The target is a bacterial protein of the GYD domain superfamily.

Target sequence: MPHYLMLTKLTERGRKTVRDHPERVEEVNREVERMVQGVKVLQQWFLLGPYDFATIILAPDNWSASFIAMEMGSRGTVETITMPAMRMEDFTTFMRAEDKAAHIREHNPHLALDMPG

Starting minibinder sequence: SEREKRLKEARKVYKELKDKGYLTPSEIELFESDLKFMEQIDDEDLKSYFRFFMRMAATAEAEAQQ

Predicted starting complex, target first:
């Protein structure tokens, strides 16, 4: 199942909400999981920098991830950047594969017509 | 196996909270969705989500006791 990294920046209103009601962070995560089937928050970290949260999300596709980003942004408490992500183990396994081109073609059949092995 | 131990513990914790009446109907629906999800993911993601699940269960227990 695809993983996504979401970087979240709290707006001024969002910072006040989290300061006053820190339990709201987990409540929002549960709301998102309820609204989009097959989406779960796997990890979440508070950051010291230009973003405030890093969140690892499982979602079935980009459409689900896009809906989450739009829904969260529509609340006026956060701004987000969302990107596809891979676990390092999955990436390392892929890079050690003897034939990376064959693996890519297997998942992209249209490339197999003109590009042998 | 560690996978089976985690799933068994998650089910046990959920059952205890539900039997004590500590969960709202909405929370019951979410925790049941969580258990189904944990049965479907691989061991590495399960390890990560299990910790998050146990934390959410502890939060629900603490809030019910306020």
């Amino acid at each position: 199942m695809p993983h996504y990294l979401m970087l979240t920046k709290l707006t001024e209103r969002g910072r006040k909400t989290v300061r006053d009601h820190p339990e709201r962070v987990e409540e929002v995560n549960r709301e998102v999981e309820r609204m989009v089937q097959g989406v779960k928050v796997l990890q979440q970290w508070f950051l010291l920098g230009p973003y405030d949260f890093a969140t690892i999300i499982l979602a079935p596709d980009n459409w689900s991830a896009s809906f989450i980003a739009m829904e969260m942004g529509s609340r006026g408490t956060v701004e987000t950047i969302t990107m596809p992500a891979m676990r390092m183990e999955d990436f390392t396994t892929f890079m050690r594969a003897e034939d990376k081109a064959a693996h890519i073609r297997e998942h992209n059949p249209h490339l197999a017509l003109d590009m042998p092995g | 196996s560690e996978r089976e131990k985690r799933l068994k513990e998650a089910r046990k914790v959920y059952k205890e909270l539900k039997d004590k009446g500590y969960l709202t109907p909405s929370e019951i629906e979410l925790f049941e969705s969580d258990l189904k999800f944990m049965e479907q993911i691989d061991d590495e993601d399960l390890k990560s989500y299990f910790r998050f699940f146990m934390r959410m269960a502890a939060t629900a227990e603490a809030e019910a006791q306020q």

All structures and outcomes described here are computed predictions, and none has been tested in the laboratory.

Problem: What happens when the starting binder receives Leu30Asn in helix 2 and Tyr49Gly in helix 3?

Solution: The pair is predicted to be damaging. Neither the start nor this mutant can be placed reliably on the target, so contacts offer no explanation. Glycine tends to destabilize helices, which may contribute, but the two substitutions are not tested separately. The starting design is kept.

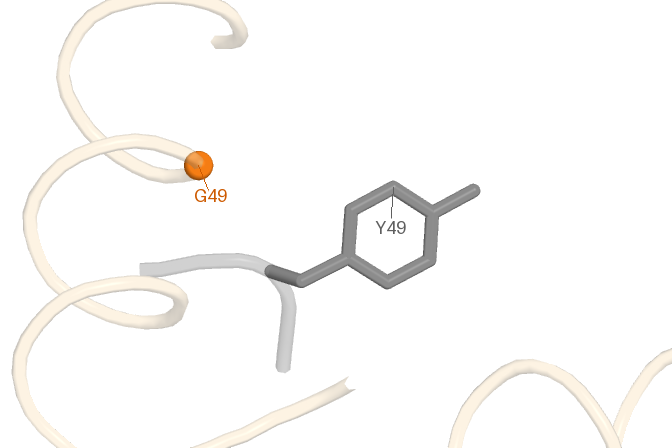
Tyr49Gly is shown with the old binder laid onto the new pose, the old side chain gray and the new one orange, while target residues, blue in close-ups, are too distant to appear. The close-ups each come from a single predicted structure, whose polar contacts are dashed; the text counts only contacts that most of the models share.

Problem: How does Tyr49His, which puts a smaller, more polar ring in the binder's helix 3, fare alone?

Solution: It is predicted to be deleterious. The binder's placement is uncertain with either ring, so no particular contact can be blamed. The start remains the best design so far.

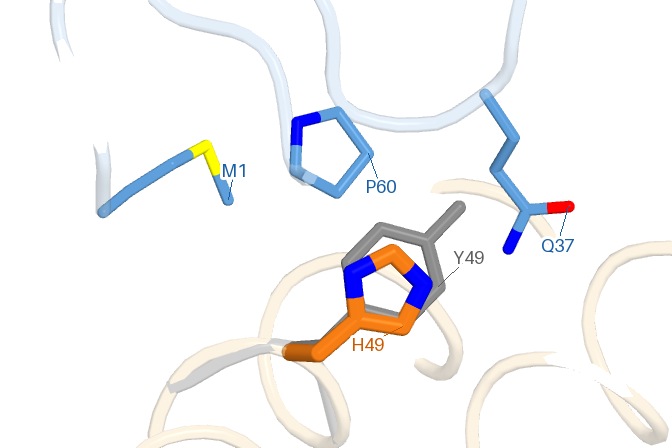
Tyr49His is shown near target Met1, Gln37 and Pro60, with the old binder laid onto the new pose.

Problem: What follows from making helix 3 more positive with Asp45Gln and Thr59Lys?

Solution: This combination is predicted to be damaging and is dropped. It removes an acid and adds a base, but without a dependable model of either complex, the result cannot be traced to specific target residues.

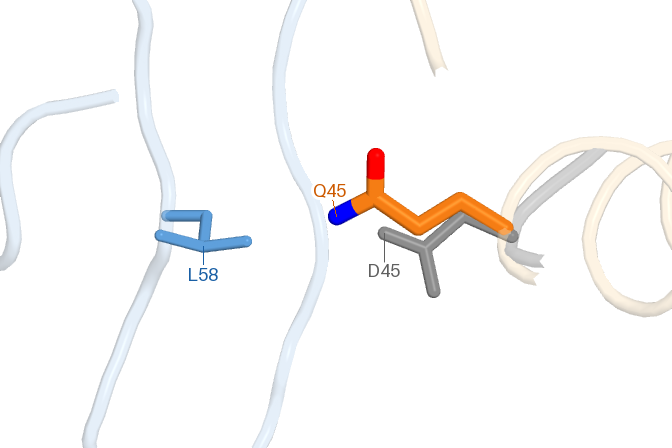
Asp45Gln is shown near target Leu58, with the old binder laid onto the new pose.

Problem: What is the effect of Ser26Val and Leu30Asp, one turn apart in helix 2?

Solution: Together they are predicted to be advantageous. The binder now adopts a defined position, in which its Asp30 rests against target Arg30 and forms salt bridges with both Arg30 and Arg34. A carboxylate complements these neighbouring arginines on the target's helix as leucine cannot. Binder Val26 only grazes target Arg34, so the aspartate seems the likelier contributor, though neither is tested alone. Both substitutions are carried forward.

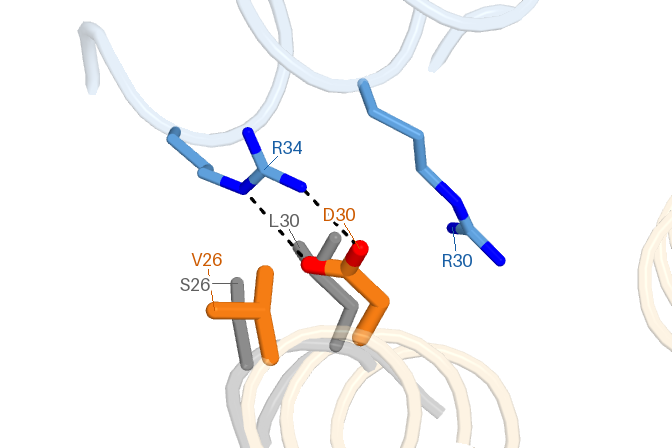
Leu30Asp and Ser26Val are shown with target Arg30 and Arg34.

Problem: How does the best design so far respond to another acid, Met56Glu in helix 3?

Solution: The substitution is predicted to be deleterious. Binder Met56 lies against target Arg30, whereas glutamate forms a salt bridge with that arginine but also approaches the like charge of target Glu26. Binder Arg55 loses its salt bridge to Glu26, and binder Tyr49 and Phe52 lose their packing against target Val41. The new ion pair apparently cannot offset these costs, and methionine stays.

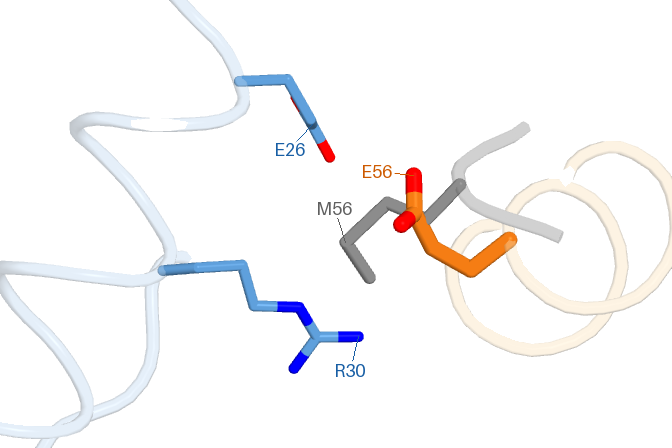
Met56Glu is shown with target Glu26 and Arg30.

Problem: What does Phe37Met, replacing a ring in helix 2 with a flexible chain, do?

Solution: It is predicted to be neutral. Binder Phe37 sits against target Lys40 and Leu58, while methionine keeps Lys40 and trades Leu58 for Gly38. Elsewhere, binder Asp45 gains packing with target His3, and binder Tyr49 gains a hydrogen bond to target Glu33. Gains and losses seem to balance, and the substitution is not adopted.

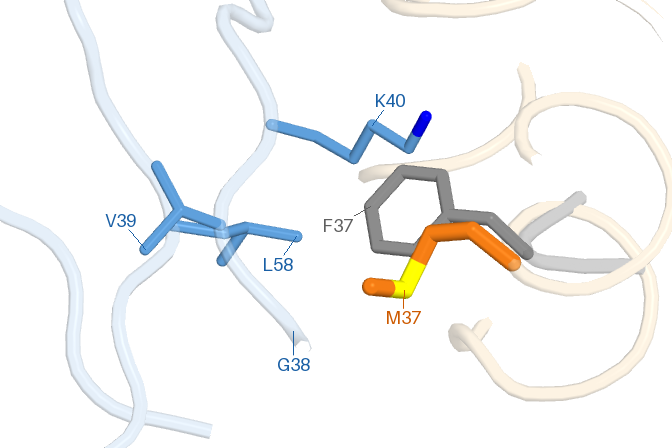
Phe37Met is shown with target Gly38, Val39, Lys40 and Leu58.

Problem: What happens when Tyr49Glu exchanges an aromatic residue in helix 3 for an acid?

Solution: This is predicted to be severely damaging. Binder Tyr49 lies along target Lys40, Val41 and Leu42 on a strand, and with glutamate the binder no longer has a reliable placement. A charged side chain probably cannot replace the broad packing surface of the ring. Tyrosine is retained.

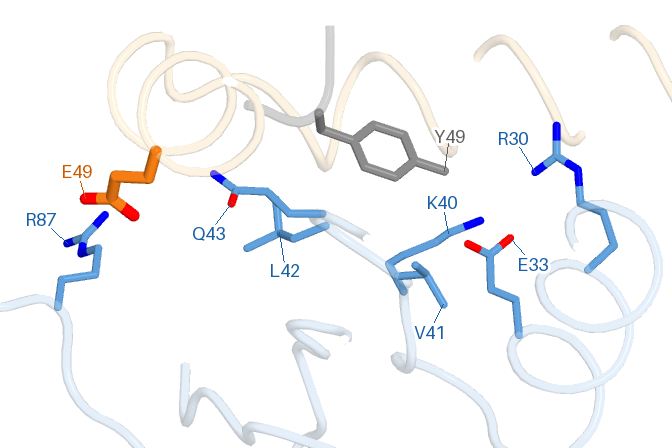
Tyr49Glu is laid onto the earlier design's pose, among target residues including Glu33, Lys40, Val41 and Leu42.

Problem: How do Ser48Ile and Met56Tyr, which enlarge two side chains in helix 3, fare together?

Solution: The pair is predicted to be beneficial. Binder Ser48 touches and hydrogen bonds to target Gln43, whereas isoleucine makes a hydrophobic contact with target Leu42. Binder Tyr56 lies against target Arg30, as methionine does. Binder Phe37, Asp45 and Phe52 gain packing with target Met1, Leu58 and Arg30, respectively, although binder Tyr49 and Phe52 lose it with target Val41. Better nonpolar packing may explain the gain, but the credit cannot be divided. This mutant becomes the best design so far.

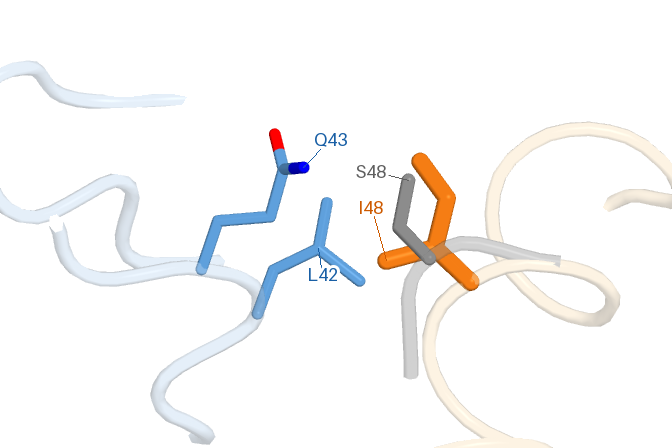
Ser48Ile is shown with target Leu42 and Gln43.

Problem: What comes of combining Ser33Gln in helix 2 with Tyr49Phe in helix 3?

Solution: The combination is predicted to be strongly deleterious and is set aside. Binder Ser33 hydrogen bonds to target Lys40, while the longer glutamine merely brushes Lys40 and Glu33 of the target. Binder Phe49 keeps target Lys40 but loses Leu42, and binder Asp45 slips from target Leu58. Either the lost hydrogen bond or the reduced packing could be responsible.

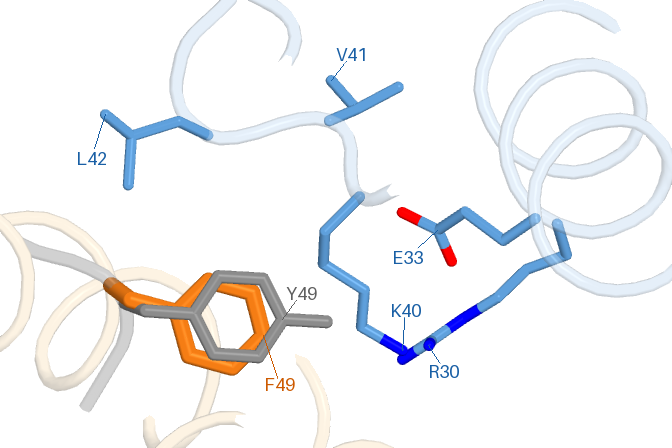
Tyr49Phe is shown with target Arg30, Glu33, Lys40, Val41 and Leu42.

Problem: What is the effect of Asp42Glu in the loop between the binder's helices 2 and 3?

Solution: It is predicted to be highly damaging. Binder Asp42 forms a salt bridge with target Arg87. Glutamate, one methylene longer, loses that pairing and sits near the negative charge of target Asp90. Reach appears to matter here as well as charge, so aspartate stays.

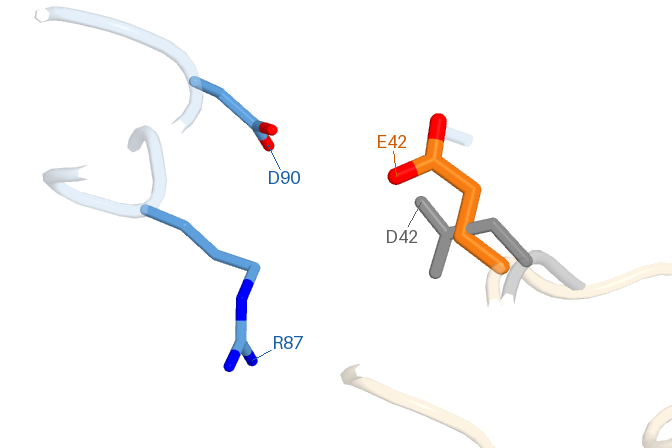
Asp42Glu is shown with target Arg87 and Asp90.

Problem: What if two acids become hydrophobic, through Asp34Met in helix 2 and Glu44Leu in helix 3?

Solution: A strongly deleterious effect is predicted. Binder Asp34 forms salt bridges with target Arg30 and Lys40, and binder Glu44 packs and pairs with target Arg87. The mutant cannot make these salt bridges and has no trustworthy position on the target. Although the two acids lie near target Glu33 and Glu89, respectively, their combined attractions seem to outweigh the repulsion. Both acids are kept.

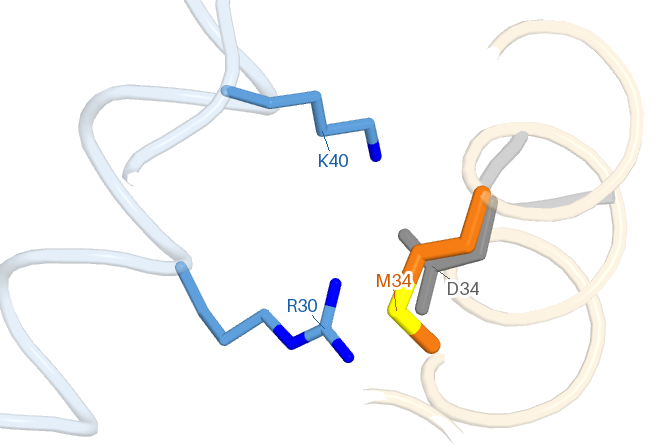
Asp34Met is laid onto the earlier design's pose, beside target Arg30 and Lys40.

Problem: How does helix 3 respond to Asp45Glu together with Arg55Met?

Solution: These substitutions are predicted to be severely damaging. Binder Asp45 hydrogen bonds to target His3, nestles against Leu42 and Leu58, and pairs with Arg87, while binder Arg55 pairs with target Glu26. The mutant's placement is uncertain. A longer acid may fit poorly in so crowded a site, and methionine cannot form a salt bridge, so either could contribute. Neither is kept.

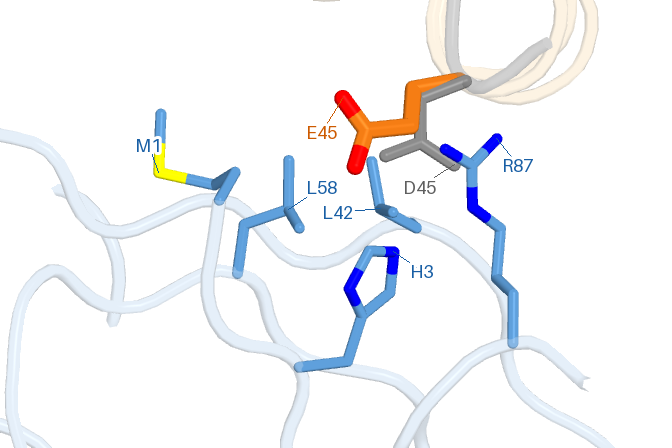
Asp45Glu is shown with target Met1, His3, Leu42, Leu58 and Arg87.

Problem: What results from Ile41Met in the loop and Tyr49Leu in helix 3?

Solution: The pair is predicted to be deleterious and is discarded. Binder position 41 makes only glancing contact with target Leu58 in either form. Binder Leu49 reaches target Lys40 but, unlike tyrosine, misses Leu42. Binder Phe37 shifts toward target Gly38 and Val39, and both it and binder Asp45 lose their packing with target Leu58. Poorer coverage of the two target leucines is a plausible cause.

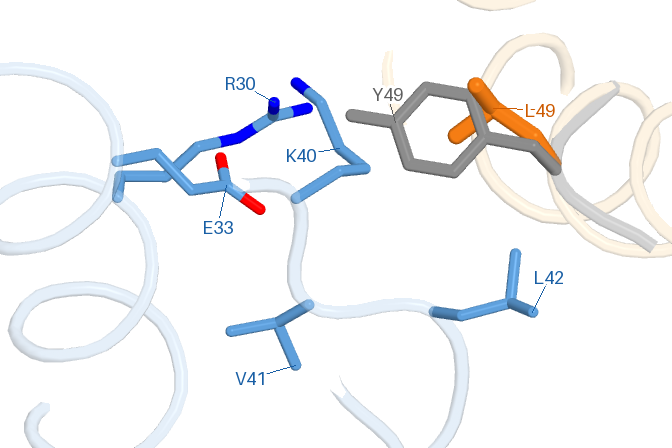
Tyr49Leu is shown with target Arg30, Glu33, Lys40, Val41 and Leu42.

Problem: What does Arg55Lys, swapping one base for another in helix 3, do?

Solution: It is predicted to be damaging. Both side chains form a salt bridge with target Glu26, so the contacts do not account for the difference. The binder keeps its arginine.

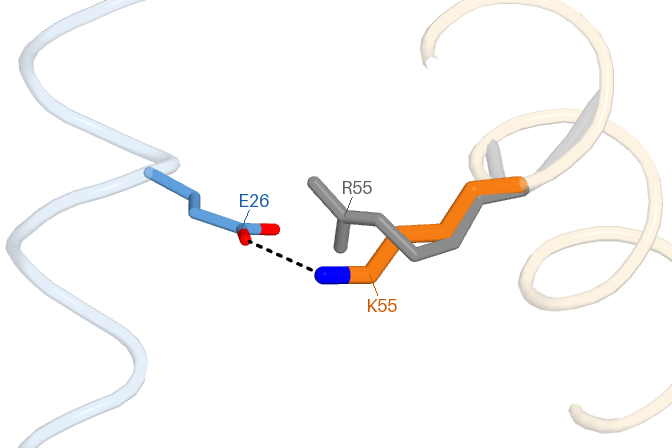
Arg55Lys is shown with target Glu26.

Problem: How does a mutant with Phe37Leu in helix 2 and Phe52Tyr in helix 3 fare?

Solution: The changes are predicted to be highly deleterious. Binder Phe37 contacts target Met1, Lys40 and Leu58, and binder Phe52 leans on target Arg30, but the mutant has no well-defined placement. Leucine may cover too little surface, or the added hydroxyl may be hard to accommodate. The best design so far is unchanged.

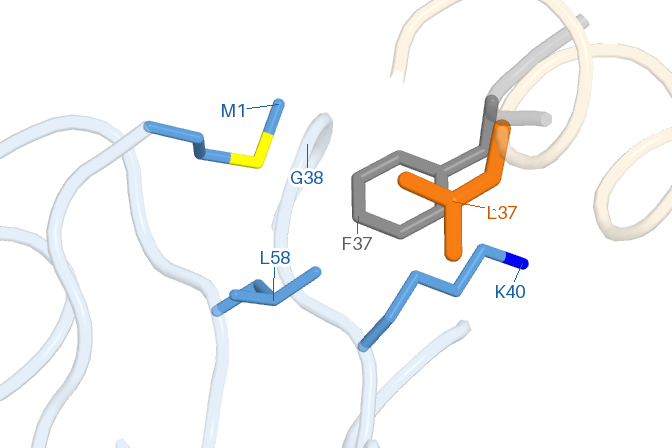
Phe37Leu is shown with target Met1, Gly38, Lys40 and Leu58.

Problem: What about Phe37Tyr and Gln40Glu, both in helix 2?

Solution: Together they are predicted to be severely damaging, and both are dropped. Binder Gln40 only skims target Met1, while Phe37 has more substantial contacts. A hydroxyl near target Leu58 could be unfavorable, but the mutant complex is too uncertain to confirm this or to rule out the new charge.

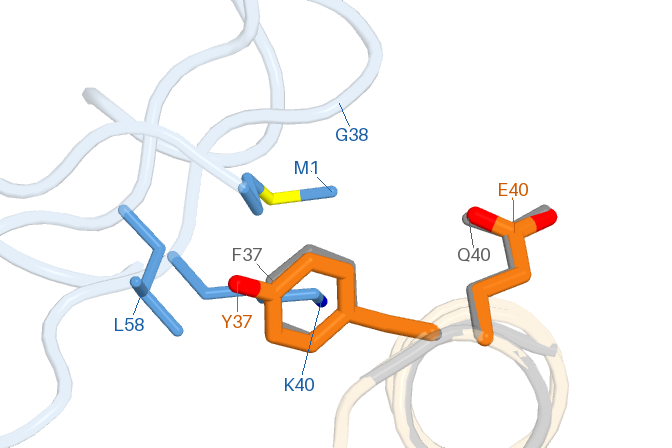
Phe37Tyr and Gln40Glu are laid onto the earlier design's pose, beside target Met1, Gly38, Lys40 and Leu58.

Problem: What follows from changing two rings, with Phe37His in helix 2 and Tyr56Phe in helix 3?

Solution: This pair is predicted to be strongly deleterious, and the binder again lacks a dependable position. Histidine brings polarity to the site facing target Met1 and Leu58, while phenylalanine removes the hydroxyl from the ring beside target Arg30. A need for a large or long nonpolar side chain at binder position 37 would fit all its variants, though only methionine is tested alone. Neither substitution is retained.

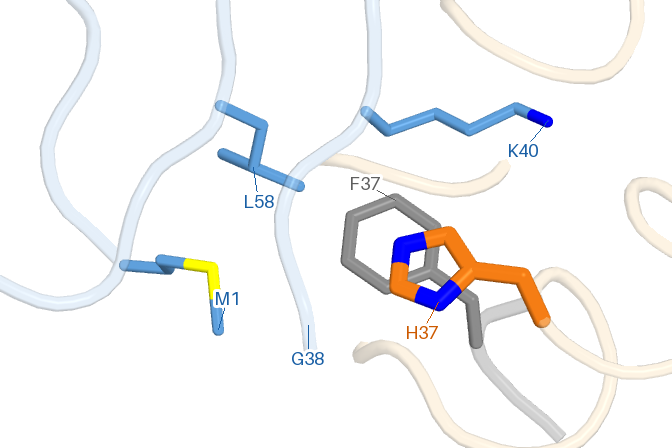
Phe37His is shown with target Met1, Gly38, Lys40 and Leu58.

Problem: What happens when Phe52Thr puts a small polar side chain in place of a ring in helix 3?

Solution: It is predicted to be highly advantageous. Binder Phe52 rests on target Arg30, whereas threonine hydrogen bonds to the backbone of target Leu42. Binder Tyr49 gains a hydrogen bond to target Glu33 and packing with Val41, and binder Tyr56 gains packing with target Glu26. Threonine probably satisfies an available backbone group on the strand while leaving the flanking tyrosines room to settle. This mutant is now the best design so far.

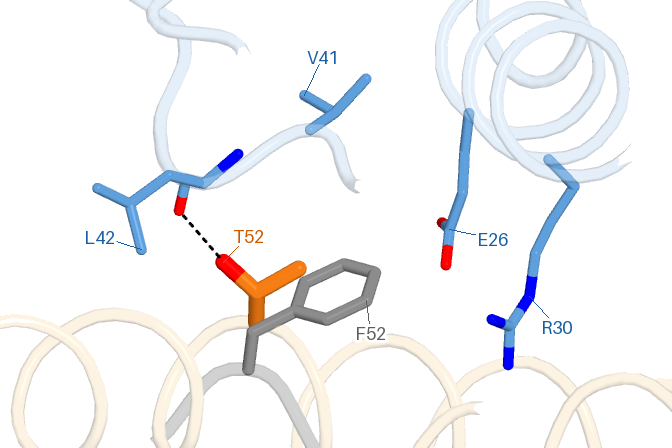
Phe52Thr is shown with target Glu26, Arg30, Val41 and Leu42.

Problem: What is the effect of removing two charges, with Glu2Leu in helix 1 and Asp30Asn in helix 2?

Solution: The combination is predicted to be damaging and is not adopted. Binder position 2 has no lasting contact with the target in either form. Binder Asn30 still lies against target Arg30 and hydrogen bonds to Arg34, but both salt bridges disappear, as does the hydrogen bond from binder Tyr49 to target Glu33. The lost charge pairing is the likelier cause, although an effect of Glu2Leu cannot be excluded.

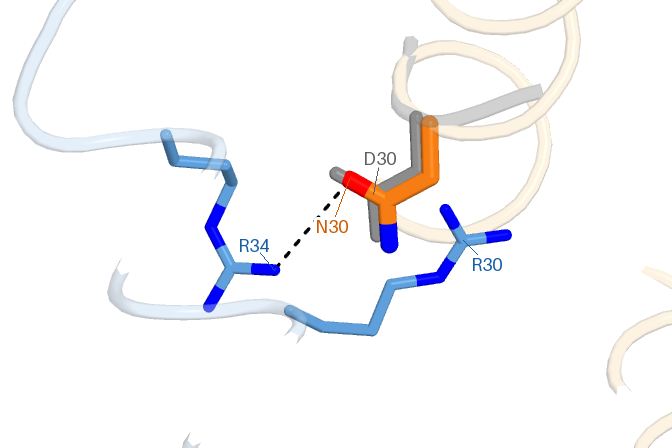
Asp30Asn is shown with target Arg30 and Arg34.

The best design overall carries Ser26Val, Leu30Asp, Ser48Ile, Phe52Thr and Met56Tyr. Together these are predicted to be strongly beneficial relative to the start, and the interface is modelled with confidence.

Final sequence: SEREKRLKEARKVYKELKDKGYLTPVEIEDFESDLKFMEQIDDEDLKIYFRTFMRYAATAEAEAQQ

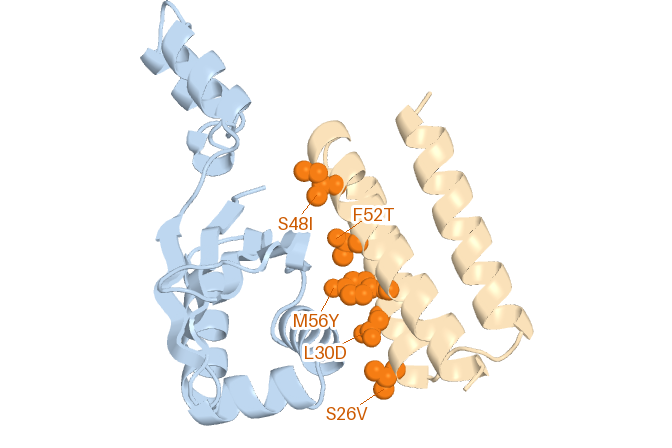
The whole final complex is shown with the target pale blue, the binder pale orange and the side chains that differ from the start as orange spheres.

The predictions favor a binder that meets the target's basic residues with well-placed acids. Binder Asp30 pairs with target Arg30 and Arg34, binder Asp34 with target Arg30 and Lys40, and binder Asp42, Glu44 and Asp45 with target Arg87. Between these charged groups, the target's strand residues Lys40 to Gln43 and Leu58 appear to want packing surface, supplied by binder Phe37 (methionine is tolerated), Ile48 and Tyr49.

Small hydroxyl side chains suit binder positions 33 and 52, where serine bonds to target Lys40 and threonine to the backbone of target Leu42. Binder Tyr56 covers Glu26, Arg30 and Glu33 on the target's helix, with binder Thr59 also bonding to Glu26. Arginine is preferred to lysine at binder position 55, although its salt bridge is not among the final contacts.

The predictions disfavor an acid at binder position 49 or 56, a longer acid at 42, and phenylalanine in place of threonine at 52. With less certainty, because the substitutions come in pairs, they also argue against neutralizing the interface acids, lengthening Ser33 or Asp45, replacing Tyr49 with phenylalanine or leucine, and putting leucine or a polar ring at position 37.